# A Nanobody at the Surface of a tRNA-Specific Adenosine Deaminase

The target is a tRNA-specific adenosine deaminase from Alphaproteobacteria, and the binder is a nanobody.

Target sequence: MTAPSFMDLALKAAEMAGKSGEVPIGCVIVLNNEVVATAGNRTLTDRDPTAHAEILAIRQATSAVGSERLIDCDLYVTLEPCTMCAGAISLARIRRLYYGAADPKGGAVESGVRFFASKTCHHVPEVYSAVGETEAATLLRDFFKARR

Starting nanobody, with both chains numbered sequentially from the first residue shown: DVQLVESGGGLVQAGGSLRVSCAASGRTSILIVFGWFRQAPGKEREFVAAILPDFDITYYADSVKGRFTISRDSAKNTVYLQMNSLKPEDTAVYYCAAAKYWNVVNGLRPSSFHYWGQGTQVTVSS

The predicted pose of the binder on its target:
Amino acid sequence: MTAPSFMDLALKAAEMAGKSGEVPIGCVIVLNNEVVATAGNRTLTDRDPTAHAEILAIRQATSAVGSERLIDCDLYVTLEPCTMCAGAISLARIRRLYYGAADPKGGAVESGVRFFASKTCHHVPEVYSAVGETEAATLLRDFFKARR
Amino acid sequence: DVQLVESGGGLVQAGGSLRVSCAASGRTSILIVFGWFRQAPGKEREFVAAILPDFDITYYADSVKGRFTISRDSAKNTVYLQMNSLKPEDTAVYYCAAAKYWNVVNGLRPSSFHYWGQGTQVTVSS
Repeated sequence: MTAPSFMDLALKAAEMAGKSGEVPIGCVIVLNNEVVATAGNRTLTDRDPTAHAEILAIRQATSAVGSERLIDCDLYVTLEPCTMCAGAISLARIRRLYYGAADPKGGAVESGVRFFASKTCHHVPEVYSAVGETEAATLLRDFFKARR
Repeated sequence: DVQLVESGGGLVQAGGSLRVSCAASGRTSILIVFGWFRQAPGKEREFVAAILPDFDITYYADSVKGRFTISRDSAKNTVYLQMNSLKPEDTAVYYCAAAKYWNVVNGLRPSSFHYWGQGTQVTVSS
């Protein structure tokens, strides 16, 4: 069997978060073609409004690689990062950001405040949007339908 | 700072079943992959099964597929290998292993794993 893509892995982490009752957002961080962090959303589980998949994955990656700077790392996330997570991605010096579905209501990369264009943003990752977009959007839509 | 301890090995007759366990302790939050390997006398350590619990992904060696099941109890940081329809060829020391990085292409080799248990003997008699 062929190996899953890194966005496929982020989508699987999102699905696992959804099965736990969380908004199905997943994130993986990659260094030298190796996954060094994986997380799903945990805001309800941890009772922590900042426990987004990106934040948790960044914390795991810095611990695993032994550095606060993730300069050569690529971050894959299933939903467009919000302002908080875009800021964290910049502070971590992430090399490339890949995201799946756009988030017009809460996203901050191509939507909303567009944080990486801000004067106070000192590090800008390369950004690749719409990676696995249909699957990411479907997972979110199905999650919210089931909770109506 | 991560320790892996296997248990549950023993002697079983061909066709029987056995479950081995691997308890992980220490800094287990950095672990991405858990695996089982085995080594028969005079042979190299070979891959048996792996689980990536955060992705709900499992892998099995062809020789055990359909007979062995790897699973994880996340609350207890314990990985299990359920071995059914055991054959004399399954006789080996079974090692639990874990990795904090995972290469999606070739990360199931022994060299890809950072932490190892001491092994537990499984013997399958005719």

The structures here are computed models, and every statement about binding drawn from them is a prediction, not a measurement.

## The CDR1 edge and the tip of CDR3

The first mutant carries I30N, a change in CDR1 of the nanobody, and it is predicted to bind far worse than the starting design. Ile30 sits at the margin of the interface, making only slight contact with the target's Gln60 and Ser63. With Asn30 in its place, the model no longer settles on a reliable binding arrangement, so there are no new contacts to interpret. Asn is polar where Ile is greasy, and losing that nonpolar surface may matter, but contacts this light do not really account for so large a drop. The starting design remains the working design.

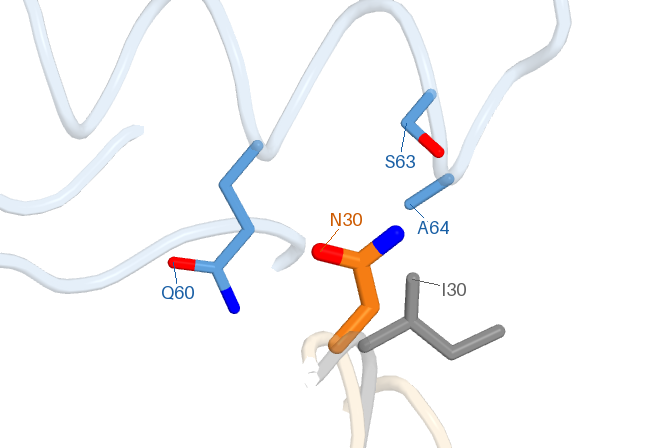
I30N in the nanobody, laid onto the earlier design's pose, with target residues Gln60, Ser63 and Ala64; the old side chain is gray, the new one orange and the target's residues blue. Each close-up shows one of several predicted models, with close polar atoms joined by dashes; the text goes by what most predictions agree on, which may be fewer bonds.

The second mutant carries V104P, near the tip of CDR3, and its predicted affinity rises by a large margin. In the starting design, Val104 rests against the target's Ala3, a small residue in the loop at the start of the chain. Pro104 instead lies against Pro4 in that loop and Phe6 in the helix that follows. A likely reason for the gain is that these two residues offer more nonpolar surface than a single Ala, and Pro is itself nonpolar. V104P is carried forward, so the working design now has Pro104.

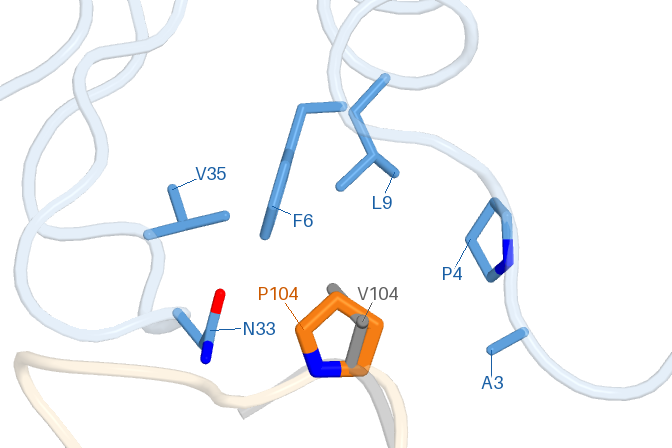
V104P in CDR3, with target residues Ala3, Pro4, Phe6, Leu9, Asn33 and Val35.

The next mutant combines I30N + W102F, pairing the CDR1 change already seen with a new one in CDR3. The pair is predicted to bind better than the working design. Trp102 packs against the target's Leu9, on the first helix, and its backbone pairs by hydrogen bonding with the backbone of Val35, on a strand. Phe102 keeps both interactions with a smaller aromatic ring. Asn30, for its part, has no lasting contact with the target.

The gain comes despite some losses. The nanobody's Arg27 no longer hydrogen-bonds to Ser63, the backbone of Ser29 gives up its hydrogen bond to Gln60, and Tyr101 no longer packs against Ala64. The contacts therefore do not explain the improvement, and because the two mutations arrive together, neither can be credited yet. Both enter the working design, which now carries Asn30, Phe102 and Pro104.

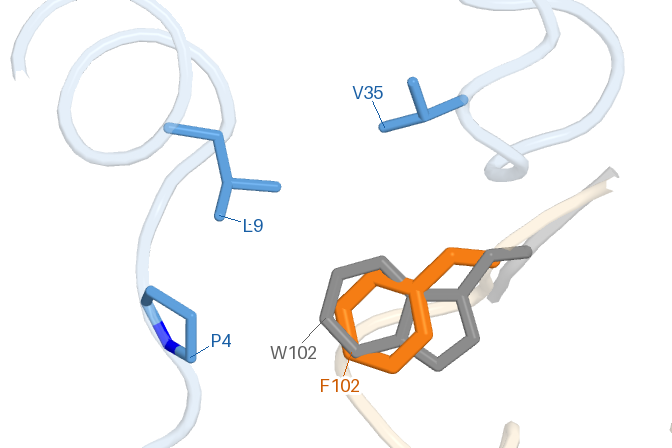
W102F in CDR3, with target residues Pro4, Leu9 and Val35.

## Along CDR3, from Tyr101 to Pro104

The mutant N103Y + P104L changes two neighbors in CDR3 at once, and its predicted binding is far weaker. In the working design, Asn103 lightly touches the target's Asn33 and Glu34, while Pro104 packs against Pro4 and Phe6. With Tyr103 and Leu104, the model finds no dependable placement for the nanobody. Both new side chains are larger than the ones they replace, so crowding is a possible cause, but the pair cannot show which mutation does the damage. Neither is kept.

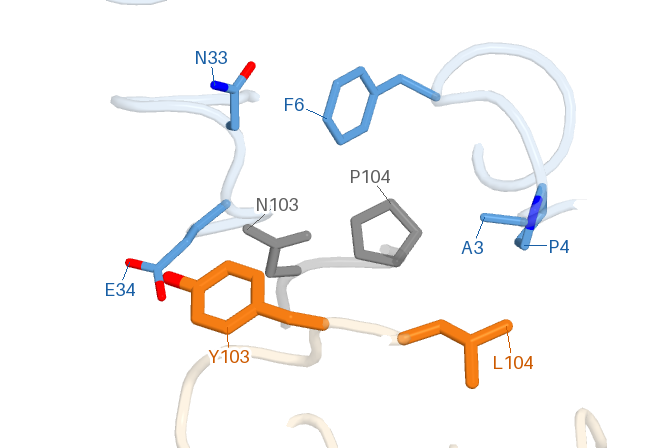
N103Y and P104L, laid onto the earlier design's pose, with target residues Ala3, Pro4, Phe6, Asn33 and Glu34.

Y101R, one position earlier in CDR3, leaves predicted affinity essentially unchanged. Tyr101 packs against Glu34 and Val36 on a target strand, and its side chain hydrogen-bonds to the backbone of Ala64. Arg101 still packs against Glu34 and Val36 but loses the hydrogen bond, and Phe102 next door loses its packing on Leu9. The positive charge of Arg near the negative charge of Glu34 may offset part of that cost. With no predicted advantage, the mutation is not adopted, and Tyr101 stays.

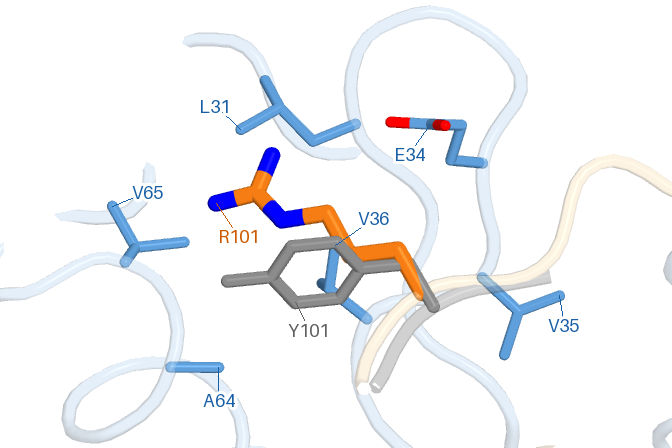
Y101R in CDR3, with target residues Leu31, Glu34, Val35, Val36, Ala64 and Val65.

The mutant N103R puts a positive charge at a position that only grazes the target, and it is predicted to bind far worse. This result teaches caution, because the list of contacts grows. Asn103 merely brushes Asn33 and Glu34, whereas Arg103 packs against Glu34, forms a salt bridge with it and hydrogen-bonds to the backbone of Asn32. On paper that looks like a better fit. The contacts do not explain the poor result; one can only suspect that holding a long, charged side chain here costs more than the new interactions return. The working design keeps Asn103.

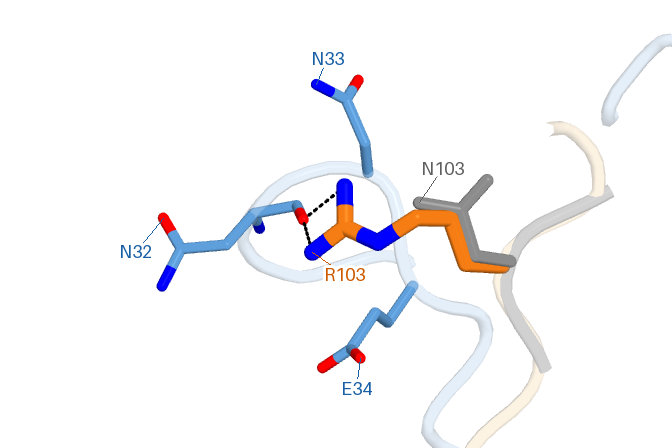
N103R in CDR3, with target residues Asn32, Asn33 and Glu34.

## The Phe55 pocket and its partner at the tip

F55Y moves attention to CDR2 and adds a single hydroxyl group to an aromatic ring. Its predicted affinity falls sharply. Phe55 is the most widely connected residue of the nanobody, packing against Leu9, Lys12 and Ala13 on the target's first helix and against Val28 and Thr38 on neighboring strands. With Tyr55, the model has no reliable binding arrangement. The likely reason is polarity: a hydroxyl group is poorly suited to surroundings that are mostly nonpolar. Phe55 is retained.

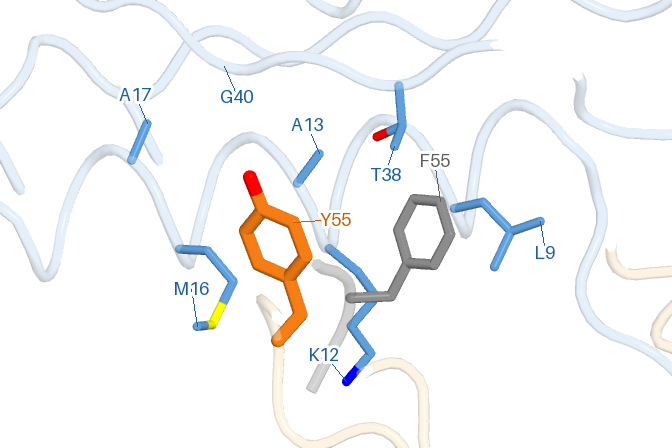
F55Y in CDR2, laid onto the earlier design's pose, with target residues Leu9, Lys12, Ala13, Met16, Ala17, Thr38 and Gly40.

P104V restores the starting residue at the tip of CDR3, now alongside Asn30 and Phe102. The mutant is predicted to bind far worse than the working design. Val104 keeps contact with Phe6 but trades Pro4 for Ala3. Nearby, Asn103 gains packing on Glu34, while Phe102 loses its packing on Leu9. This mirrors the earlier V104P result: in two different backgrounds, Pro is strongly preferred over Val. Both side chains are nonpolar, so greasiness alone does not separate them; contact with Pro4 is the feature that accompanies the stronger predictions. Pro104 stays in place.

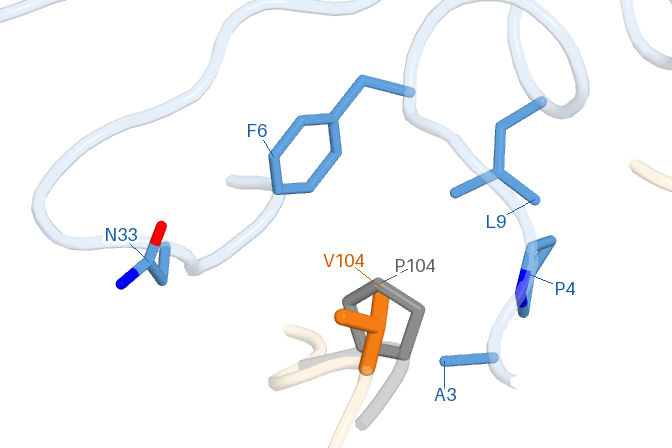
P104V in CDR3, with target residues Ala3, Pro4, Phe6, Leu9 and Asn33.

The double mutant F55W + P104Y places larger aromatic side chains at both of these positions, and predicted binding is much weaker. Phe55 gives up its place among Leu9, Lys12, Ala13, Val28 and Thr38, and Pro104 its place against Pro4 and Phe6. With Trp55 and Tyr104, the model again offers no trustworthy pose. Excess bulk is a reasonable suspicion, but the mutations were made together, so the fault cannot be assigned to either. The working design is unchanged.

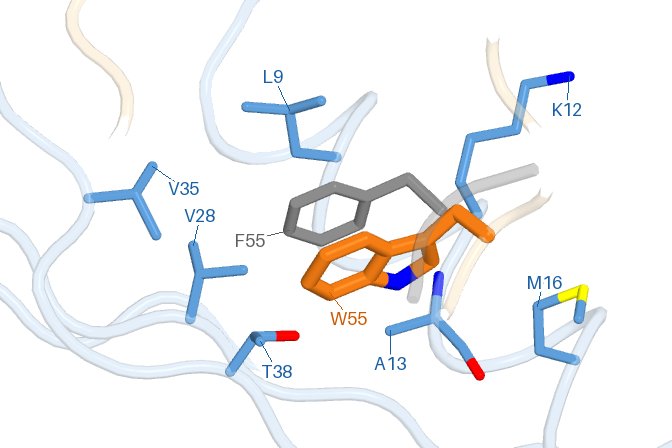
F55W in CDR2, laid onto the earlier design's pose, with target residues Leu9, Lys12, Ala13, Met16, Val28, Val35 and Thr38.

## Position 102, facing Leu9 and Val35

F102K replaces the aromatic ring at the center of CDR3 with a flexible, charged chain, and it is expected to reduce affinity severely. Phe102 packs against Leu9 and shares a backbone-to-backbone hydrogen bond with Val35. Once Lys102 is introduced, no confident arrangement remains. A positive charge is a poor match for nonpolar Leu9, which probably contributes to the loss. Phe102 is kept.

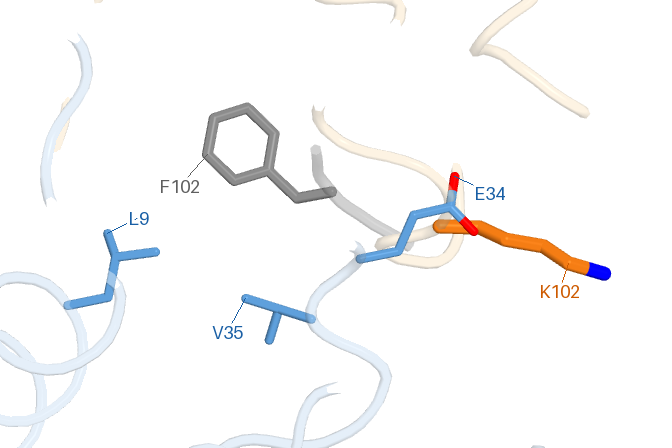
F102K in CDR3, laid onto the earlier design's pose, with target residues Leu9, Glu34 and Val35.

F102W brings back the starting residue at this position while leaving Asn30 and Pro104 untouched. Predicted binding is weaker, though the fall is less severe than with Lys. Trp102 makes the same two interactions as Phe102, packing on Leu9 and pairing with the backbone of Val35, and Tyr101 even regains its packing on Ala64. The contacts do not reveal why Phe is favored; the smaller ring may simply fit with less strain.

The comparison does settle part of an earlier question. With Asn30 present, Phe102 is predicted to be better than Trp102, so W102F contributes to the gain first seen in the I30N + W102F pair. What Asn30 adds remains open. The working design keeps Phe102.

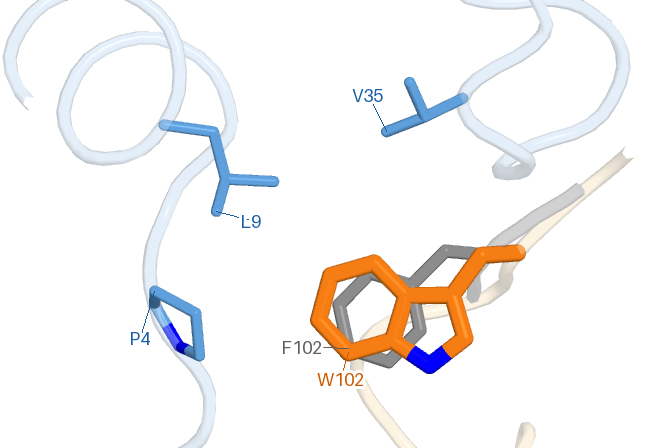
F102W in CDR3, with target residues Pro4, Leu9 and Val35.

F102A trims the same side chain down to a single methyl group, and its predicted affinity drops dramatically. Ala is nonpolar, as Phe is, but it has no ring to cover Leu9, and the model no longer yields a reliable pose. Lack of charge is therefore not enough at this position; the likely missing ingredient is aromatic bulk. This mutation, too, is left out.

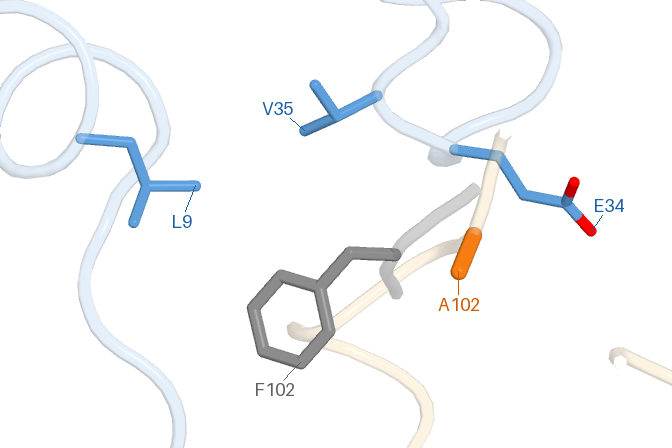
F102A in CDR3, laid onto the earlier design's pose, with target residues Leu9, Glu34 and Val35.

## Asp54, beside Phe55

D54A, in CDR2, removes a negative charge next to the important Phe55, and the mutant is predicted to bind better. Asp54 packs against the target's Thr38, on a strand. Ala54 has only light contact with Thr38 and with Lys12, Ala13 and Met16 on the first helix. No strong new interaction appears, so the gain may come from replacing a charged side chain with a small nonpolar one near a partly nonpolar surface. The mutation is accepted, and the working design now carries Asn30, Ala54, Phe102 and Pro104.

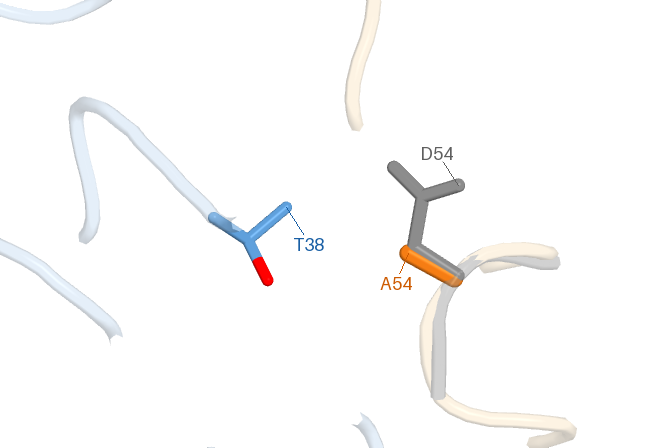
D54A in CDR2, with target residue Thr38.

## The lightly touching residues of CDR3

N103Q lengthens the side chain at position 103 by one carbon while keeping its chemical character, and predicted binding is weaker. Gln103 brushes Asn33 and Glu34 just as Asn103 does, so the contacts do not explain the decline. The added length and flexibility may carry a small cost. Asn103 remains.

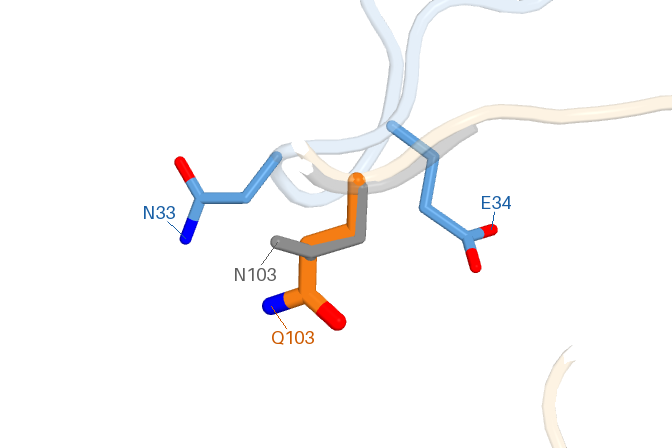
N103Q in CDR3, with target residues Asn33 and Glu34.

K100W exchanges a charged chain for a large aromatic one at the start of this stretch of CDR3, and the mutant is predicted to bind far worse. Lys100 has only a glancing contact with Val35, and Trp100 does little more, grazing Val35 and Val36. Meanwhile, Phe102 loses its packing on Leu9. That loss cannot be the whole explanation, since it also occurs with Y101R, where predicted affinity holds steady. The large ring gains almost nothing from the target and may disturb its surroundings. Lys100 stays.

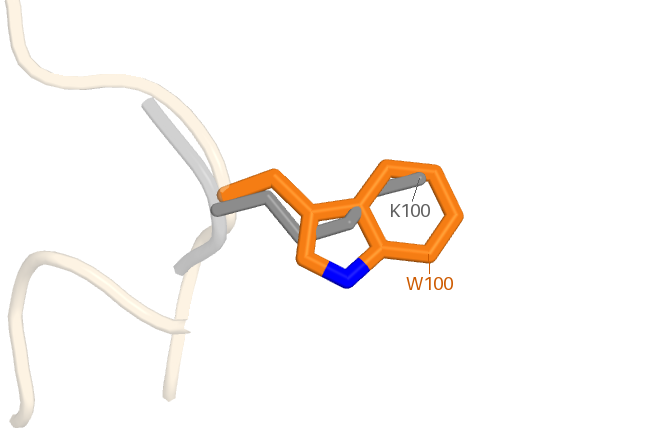
K100W in CDR3, where no target residue is close enough to be drawn.

## The complete interface

The best design overall carries I30N + D54A + W102F + V104P relative to the starting nanobody, and it is predicted to bind far better.

Final nanobody: DVQLVESGGGLVQAGGSLRVSCAASGRTSNLIVFGWFRQAPGKEREFVAAILPAFDITYYADSVKGRFTISRDSAKNTVYLQMNSLKPEDTAVYYCAAAKYFNPVNGLRPSSFHYWGQGTQVTVSS

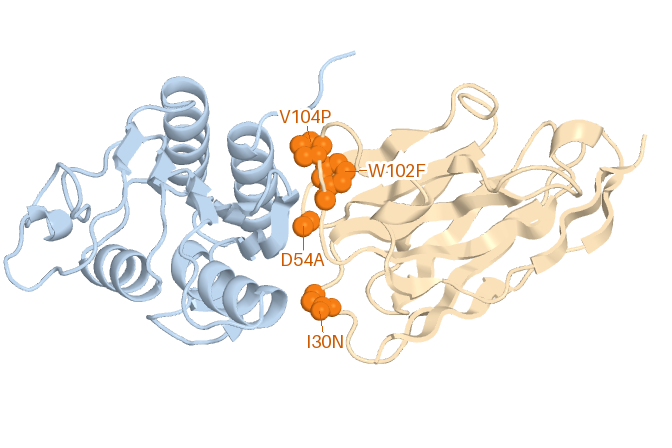
The whole final complex, with the target in pale blue, the nanobody in pale orange and the side chains that differ from the start shown as orange spheres.

## What this target wants from a binder

The predictions favor a nonpolar core anchored by two aromatic residues. Position 55 calls for Phe, set among Leu9, Lys12, Ala13, Val28 and Thr38; even the added hydroxyl of Tyr is heavily penalized, while Trp was tried only alongside another mutation. Position 102 also favors Phe, against Leu9 and Val35, with Trp a weaker choice and Lys or Ala much poorer. At position 104, Pro is strongly preferred over Val and meets Pro4 and Phe6; Leu and Tyr appear only in failed pairs, so their individual effects are uncertain.

Around this core, restraint is favored. Position 54 does better with small, uncharged Ala than with Asp. Position 103 does best with Asn, since Gln weakens predicted binding and Arg weakens it greatly despite a salt bridge to Glu34. Position 100 should not be filled with Trp. Position 101 is more tolerant, accepting Tyr or Arg about equally. The value of Asn30 is unresolved: it is harmful alone in the starting design, yet present in the best one.

The wider lesson is that more contacts do not guarantee a better prediction. For this target, the models favor well-matched nonpolar side chains at the core and advise against adding bulk or charge at its lightly touching edges.